# Editing a minibinder against glutathione-dependent formaldehyde-activating enzyme

The target is a glutathione-dependent formaldehyde-activating enzyme from Gammaproteobacteria.

Target sequence: MNESISGQCHCGSIQWTATLPHKRALNCHCNMCRSLSGADYSSWIVIPSEQFSIMFGHEYVTEYQATESFSKSFCKKCGSTVNCINDDKFPNHIYITKGNVSTHFNIPAEIQVFTKFKADWVEVDKNIPIFN

Starting binder: GQSKEELEEQLEALLERLQEEKEEYQKELKEVEEKYEKKAEGADDDQEKRKVLLESEEAEQALIWRLIDFYDAYREAQEAAQ

Here is the predicted structure of the unmutated complex.
């Protein structure tokens, strides 16, 4: 039996599903992640691409290529992030923002990366492995 | 199939390797930081300084993920030994 999670952009035009298990759950504090999200850090679930499906709203998906290997897909109607890709580190995988998951789930971060770039006001959980 | 003693010897070796890789990571990270600090000193404005910062972060990705790969190998061995 495969467990799944689902989510959508803020306006609901794009709806997606992902089956578990995930590959990695992480919090990233690098400046790129902070800039792309406008948040203090990004909290990701990394899933093999074949486990992720956009069920509705393909026509609203817009892509921004942030670096040669990293791209962000978002809803052109409301701006919500749908997914990201990092071909250098996790080829054939999709990054999902945990905040867009609408089904109940509990997948806490397994690692915290680039914490040397974290915002001064953010406190990190010292019980989760830190890579600065 | 391995004995408990063999698994513990493997775990000790992986822990030693992880500690060595952490030290090498710190050395390489310092070299990258020094390189990009000098490059940022040569930048003409805040936009160029930000571009240098983003290049530095990209250069650091390979280093941090290599360390994480060794950490993962150690954790997998630790779980198998339990």
């Amino acid at each position: 039996m495969n467990e799944s999670i689902s989510g959508q952009c803020h306006c609901g035009s794009i709806q997606w599903t992902a089956t578990l298990p995930h590959k990695r759950a992480l919090n990233c504090h690098c400046n790129m992640c902070r800039s792309l999200s406008g948040a203090d850090y990004s909290s990701w679930i990394v899933i093999p691409s074949e486990q992720f499906s956009i069920m509705f709203g393909h026509e609203y998906v817009t892509e921004y290529q942030a670096t040669e290997s990293f791209s962000k897909s978002f809803c052109k109607k409301c701006g919500s992030t749908v997914n990201c890709i990092n071909d250098d580190k996790f080829p054939n995988h999709i990054y999902i923002t945990k905040g867009n998951v609408s089904t109940h789930f509990n997948i806490p971060a397994e690692i915290q990366v680039f914490t040397k770039f974290k915002a001064d006001w953010v406190e990190v959980d010292k019980n989760i492995p830190i890579f600065n | 199939g391995q004995s408990k003693e063999e698994l513990e010897e493997q775990l000790e070796a992986l822990l030693e390797r992880l500690q060595e890789e952490k030290e090498e990571y710190q050395k390489e990270l310092k070299e990258v930081e020094e390189k990009y600090e000098k490059k940022a000193e040569g930048a003409d404005d805040d936009q160029e300084k930000r571009k240098v910062l983003l290049e530095s972060e990209e250069a650091e990705q390979a280093l941090i993920w290599r360390l994480i790969d060794f950490y993962d190998a150690y954790r997998e061995a630790q779980e198998a030994a339990q």

Every structure and binding outcome described here is a computational prediction, not a measurement.

## Y25→F + I64→L + I68→L

In the binder's first helix, Y25 hydrogen-bonds to the backbone of target N132. In its second, I64 rests against target V113, F114 and F131, and I68 against I111 and F131. Where does this mutant stand relative to the starting design, the first baseline?

Behind it in predicted binding. Both leucines keep their partners, but F25 lacks the hydroxyl for the hydrogen bond. Binder W65 also loses target L26 and I111, and binder D69 its salt bridge to K89. The lost bond or a reshaped hydrophobic patch could be responsible.

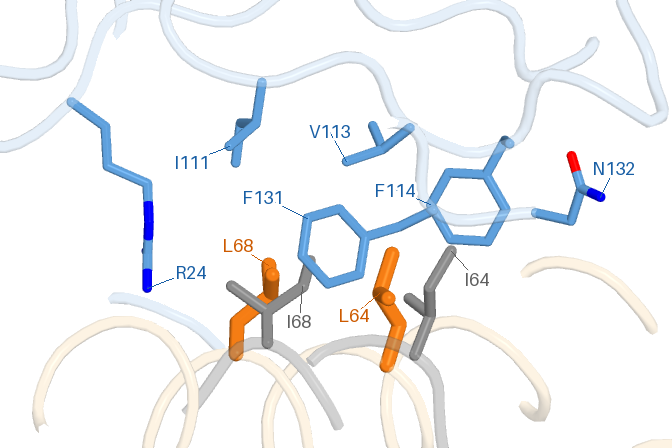
I64→L and I68→L near target I111, F114 and F131, with old side chains gray, new ones orange and target residues blue. In every panel, a dashed line is a polar contact in that particular model; only those that persist from model to model count as bonds in the text.

## E58→Q + E60→N + I64→V

Along the second helix, E58 grazes target T67, E60 forms a salt bridge with K116, and I64 meets V113, F114 and F131. What is the verdict?

Detrimental to predicted binding. Q58 still grazes T67, neutral N60 gives up the salt bridge, and V64 retains only F114. Binder L53 and L54 also slip off target N31. Shorter side chains probably leave the surface underfilled.

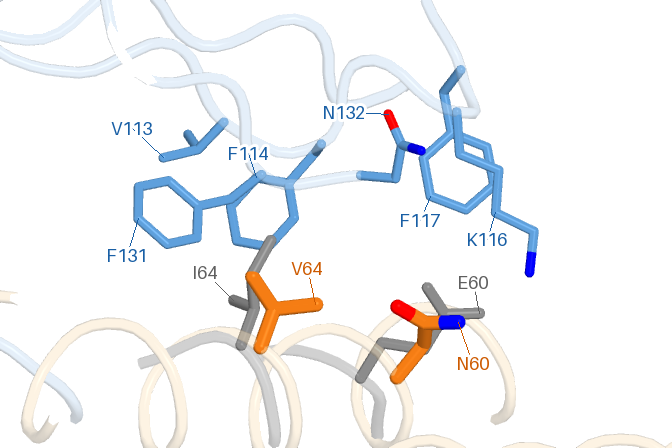
I64→V and E60→N near target V113, F114, K116 and F131.

## L29→Y + L67→F + I68→F

First-helix L29 lightly brushes target K116 and N132. L67 lies against target F131, and I68 against I111 and F131. Is this mutant an upgrade?

No, it is predicted to be a large downgrade. The binder cannot be placed reliably, so its contacts offer no explanation. Adding three aromatic rings may crowd the interface.

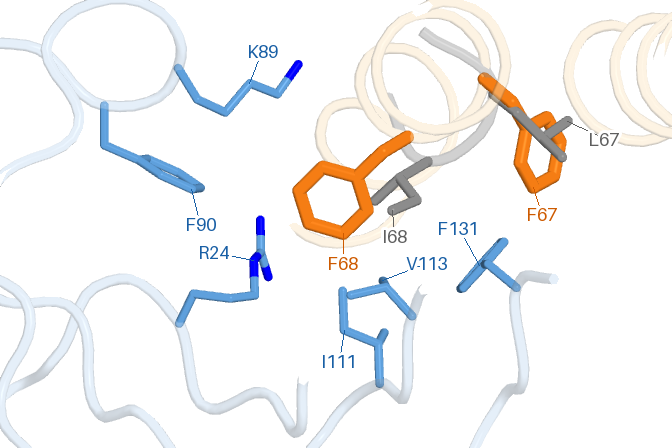
I68→F and L67→F near target I111, V113 and F131.

## S56→Q

S56, in the second helix, has no lasting contact with the target. Does glutamine make the association less stable?

No, the modelled association becomes more stable, and this mutant becomes the baseline. Q56 just reaches target K116 and F117. Its length may help cover the interface's edge, and glutamine also suits a helix better than serine.

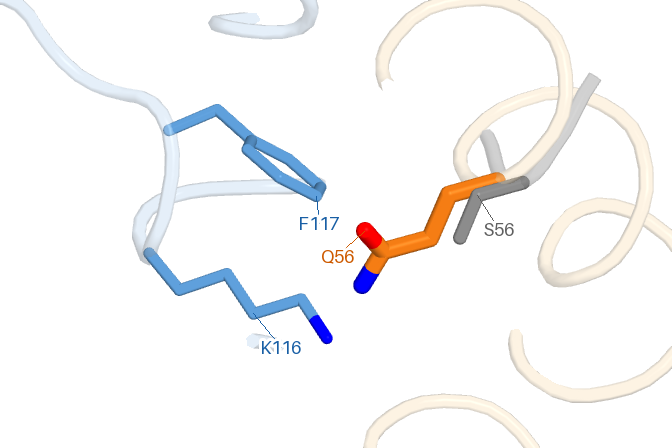
S56→Q near target K116 and F117.

## E33→D + E60→L + L67→W

First-helix E33 and second-helix E60 each form a salt bridge with target K116, while L67 touches F131. Does the mutant hold the target as well as before?

Yes, and the prediction is even better, so all three edits join the baseline. D33 keeps its salt bridge, L60 settles against target F114 and F117, and W67 stays on F131. Binder L29 and Q56 draw closer to K116 and F117, respectively. More nonpolar cover for the target's rings plausibly helps, though no single edit can take the credit.

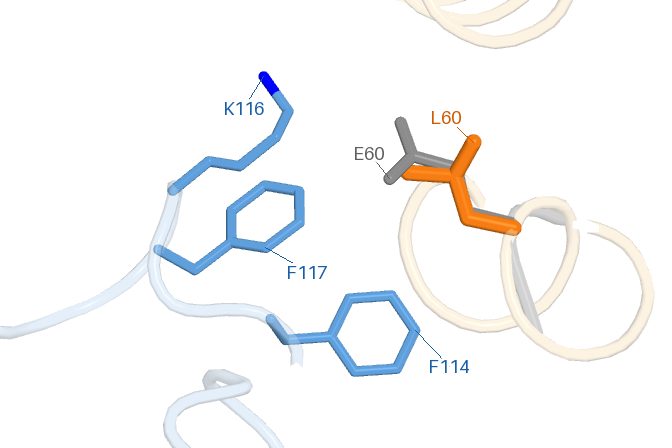
E60→L near target F114, K116 and F117.

## L29→Y + E57→W + I64→W

L29 leans on target K116, and I64 on F114 and F131. Second-helix E57 nestles against target C30, N31 and F117, hydrogen-bonding to the N31 side chain and the backbone of N31 and M32. Would these edits be a gain or a loss?

A large predicted loss, with no trustworthy model of the complex. Tryptophan cannot accept hydrogen bonds as E57 does, and the added bulk may not fit. L29→Y, shared with the earlier aromatic mutant, is another suspect.

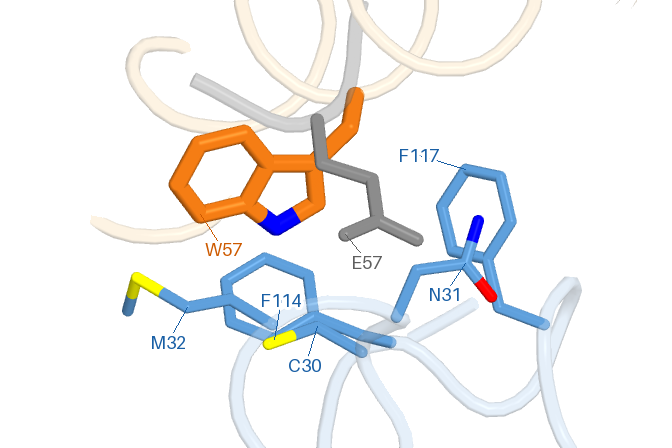
E57→W near target C30, N31, M32 and F117.

## E57→P + L60→E + I68→V

E57 hydrogen-bonds to target N31 and M32, L60 covers F114 and F117, and I68 touches I111 and F131. How does this mutant compare with the baseline?

It falls far behind in the prediction. E60 regains the K116 salt bridge and V68 keeps its partners, but P57 makes none of the hydrogen bonds, and binder L53 leaves target N31 and F117. Proline is the likeliest cause, since it both removes the carboxylate and tends to distort a helix.

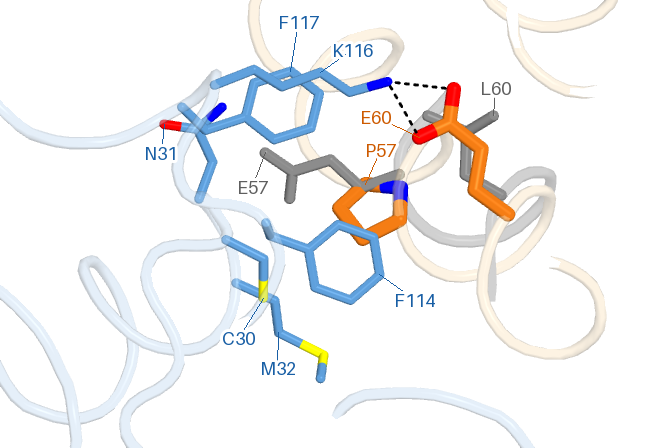
E57→P and L60→E near target N31, M32, K116 and F117.

## L29→A + R50→F + I68→V

L29 rests against target K116, second-helix R50 hydrogen-bonds to S35, and I68 meets I111 and F131. What is the verdict on this combination?

Beneficial to predicted binding, and all three edits carry forward. F50 lies against target N31 and S35, V68 keeps both partners, and A29 only skims K116. The new ring may cover that target helix better than flexible arginine does, although its effect is not isolated.

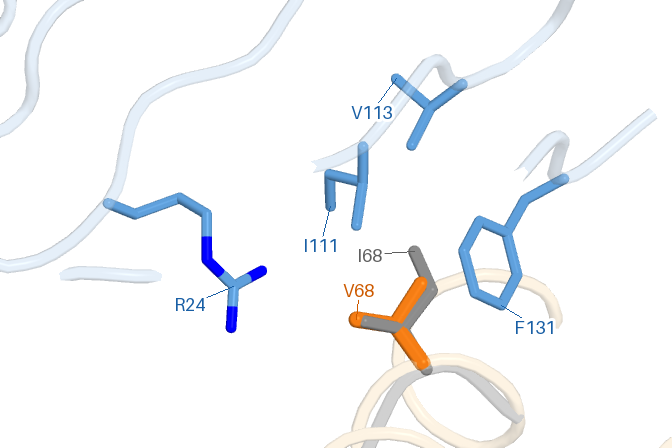
I68→V near target I111, V113 and F131.

## D33→N

Binder D33 forms a salt bridge with target K116. Is its uncharged counterpart an upgrade?

No, more of a sidegrade in predicted binding, so D33 stays. N33 still touches K116, and binder E37 takes over the salt bridge, which probably compensates for the missing charge.

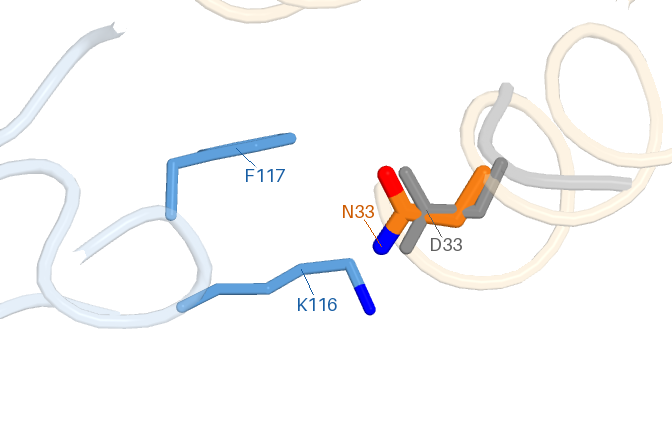
D33→N near target K116 and F117.

## L54→S + Q61→N + V68→T

On the second helix, L54 covers target N31 and M32, Q61 touches F114, and V68 meets I111 and F131. Do these edits make the association less stable?

Yes, it is predicted to become less stable. S54 loses steady contact, N61 merely grazes D88 and F114, and T68 keeps only F131. Binder F50 also comes away from N31 and S35. Small polar groups are probably poor partners for greasy M32 and I111.

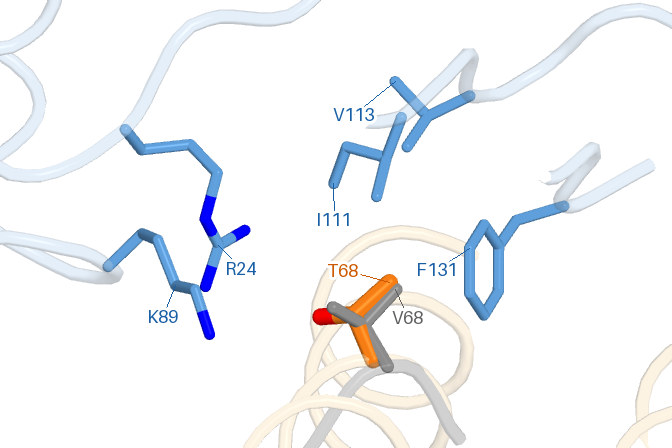
V68→T near target I111, V113 and F131.

## Q56→N + L60→Q + Q61→A

Q56 lies against target F117, L60 against F114 and F117, and Q61 against F114. Does this mutant still hold on as well?

No, it is expected to hold on less well. N56 and A61 keep only faint contacts, while Q60 leaves the rings to hydrogen-bond with K116. Uncovering both phenylalanines from several positions at once may explain the decline.

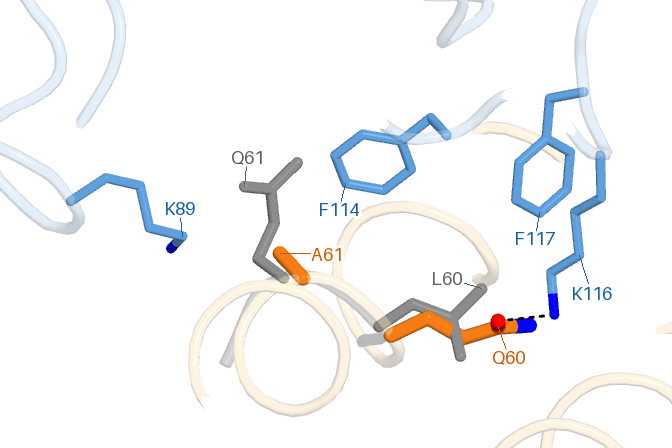
L60→Q and Q61→A near target F114, K116 and F117.

## I64→L

Binder I64 sits against target V113, F114 and F131. Would leucine alone be a gain or a loss?

Neither, by prediction, and I64 stays. L64 keeps the same partners, though binder L60 loses F114 and V68 loses I111. Similar size and hydrophobicity seem to be enough here, which makes this edit a less likely cause of the first mutant's decline.

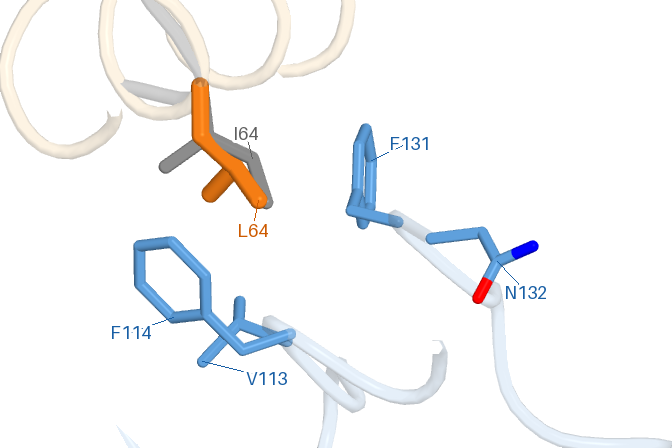
I64→L near target V113, F114 and F131.

## L53→T + I64→L + W65→F

In the second helix, L53 touches target N31 and F117, I64 meets V113, F114 and F131, and W65 spans L26, K89, F90 and I111. Where does this mutant stand?

About level in predicted binding, leaving the baseline unchanged. T53 and L64 keep their partners, while F65 shifts to target R24, L26 and V113. Binder D69 switches its salt bridge from K89 to R24. This region appears to accept more than one arrangement.

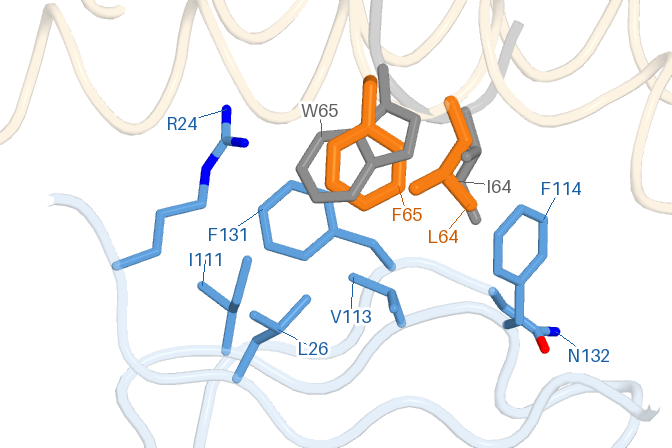
W65→F and I64→L near target R24, L26, V113 and F114.

## Q61→A

Binder Q61 leans against target F114. What is the verdict on alanine alone?

Neutral in the prediction, so Q61 remains. A61 hardly reaches F114, and binder L60 and I64 lose F114 and F131, respectively. Q61 seems dispensable, which points to the edits at 56 and 60, or the combination, for the decline with Q56→N + L60→Q + Q61→A.

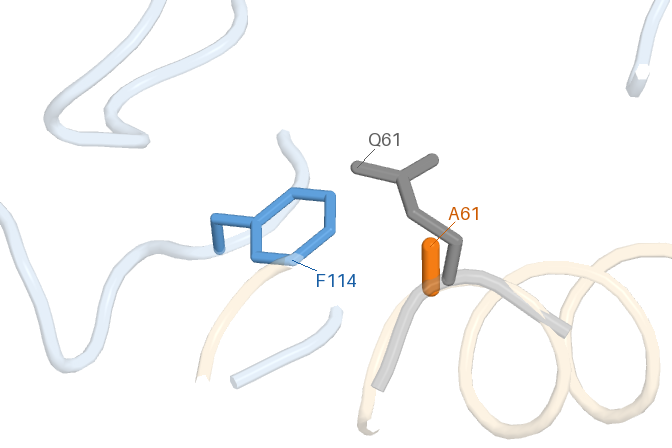
Q61→A near target F114.

## Q10→L + L60→E + I64→L

First-helix Q10 has no regular target contact. L60 covers target F114 and F117, and I64 meets V113, F114 and F131. Is this an upgrade?

No, a predicted sidegrade, and the baseline stays. L10 remains out of contact, L64 keeps its partners, and E60 trades the rings for a salt bridge with K116. Either interaction seems workable at 60, so leucine alone may not explain the earlier gain.

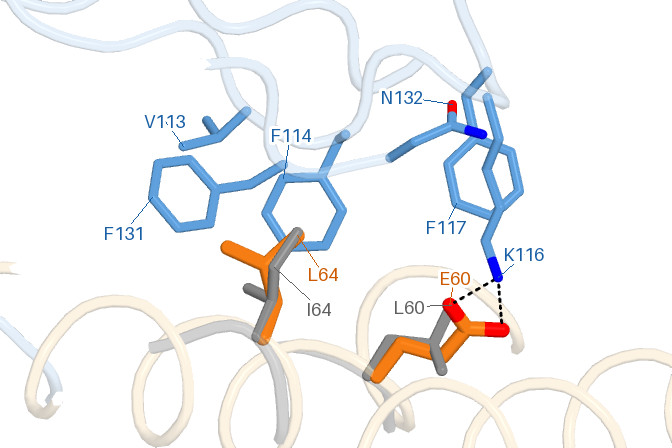
I64→L and L60→E near target F114, K116, F117 and F131.

## W65→Q

Binder W65 spreads across target L26, K89, F90 and I111. Does glutamine make the association less stable?

No, modelled stability is about the same, and W65 stays. Q65 touches only K89, and binder D69 loses its salt bridge to that lysine. The contacts do not explain why so much can go at so little cost.

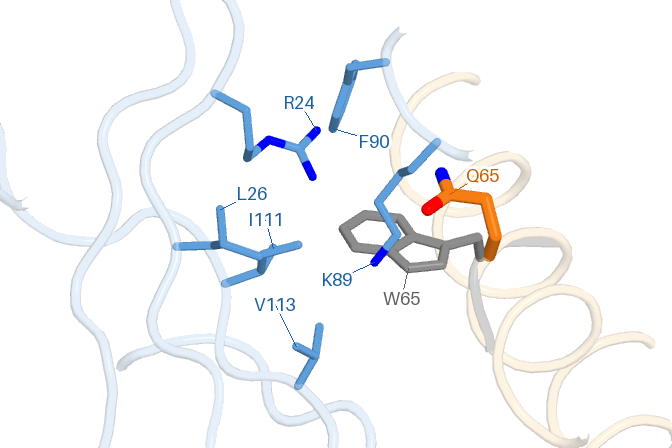
W65→Q near target L26, K89, F90 and I111.

## What the target wants

The best design is L29→A + E33→D + R50→F + S56→Q + E60→L + L67→W + I68→V. It is predicted to bind far better than the start, with a confidently modelled interface.

Final binder: GQSKEELEEQLEALLERLQEEKEEYQKEAKEVDEKYEKKAEGADDDQEKFKVLLEQEEALQALIWRWVDFYDAYREAQEAAQ

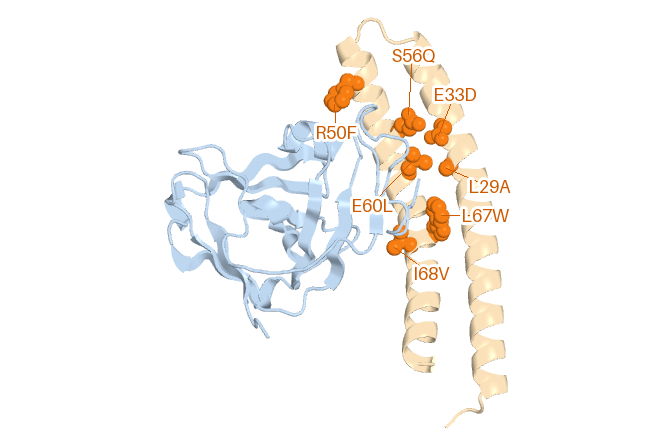
The whole final complex, with the target pale blue, the binder pale orange and side chains that differ from the start as orange spheres.

The predictions favor an unbroken second helix with E57 hydrogen-bonding to target N31 and M32, and nonpolar F50 and L54 nearby. Target F114 and F117 appear to want cover: a long side chain at binder 56, the only edit to help on its own, and leucine at 60, although glutamate paired with K116 also serves. The patch formed by target I111, V113, F114 and F131 suits isoleucine or leucine at binder 64 and valine or isoleucine at 68, with room for W67 alongside.

The best design also keeps Y25's hydrogen bond to target N132 and an acid near K116. Binder 33, 61 and 65 tolerate substitution, even where the original contacts look extensive.

The predictions argue against proline or tryptophan at 57, aromatic bulk at 29, 64 and 68, and small polar residues at 54 and 68. These warnings all come from combined edits, so each is an inference about its position.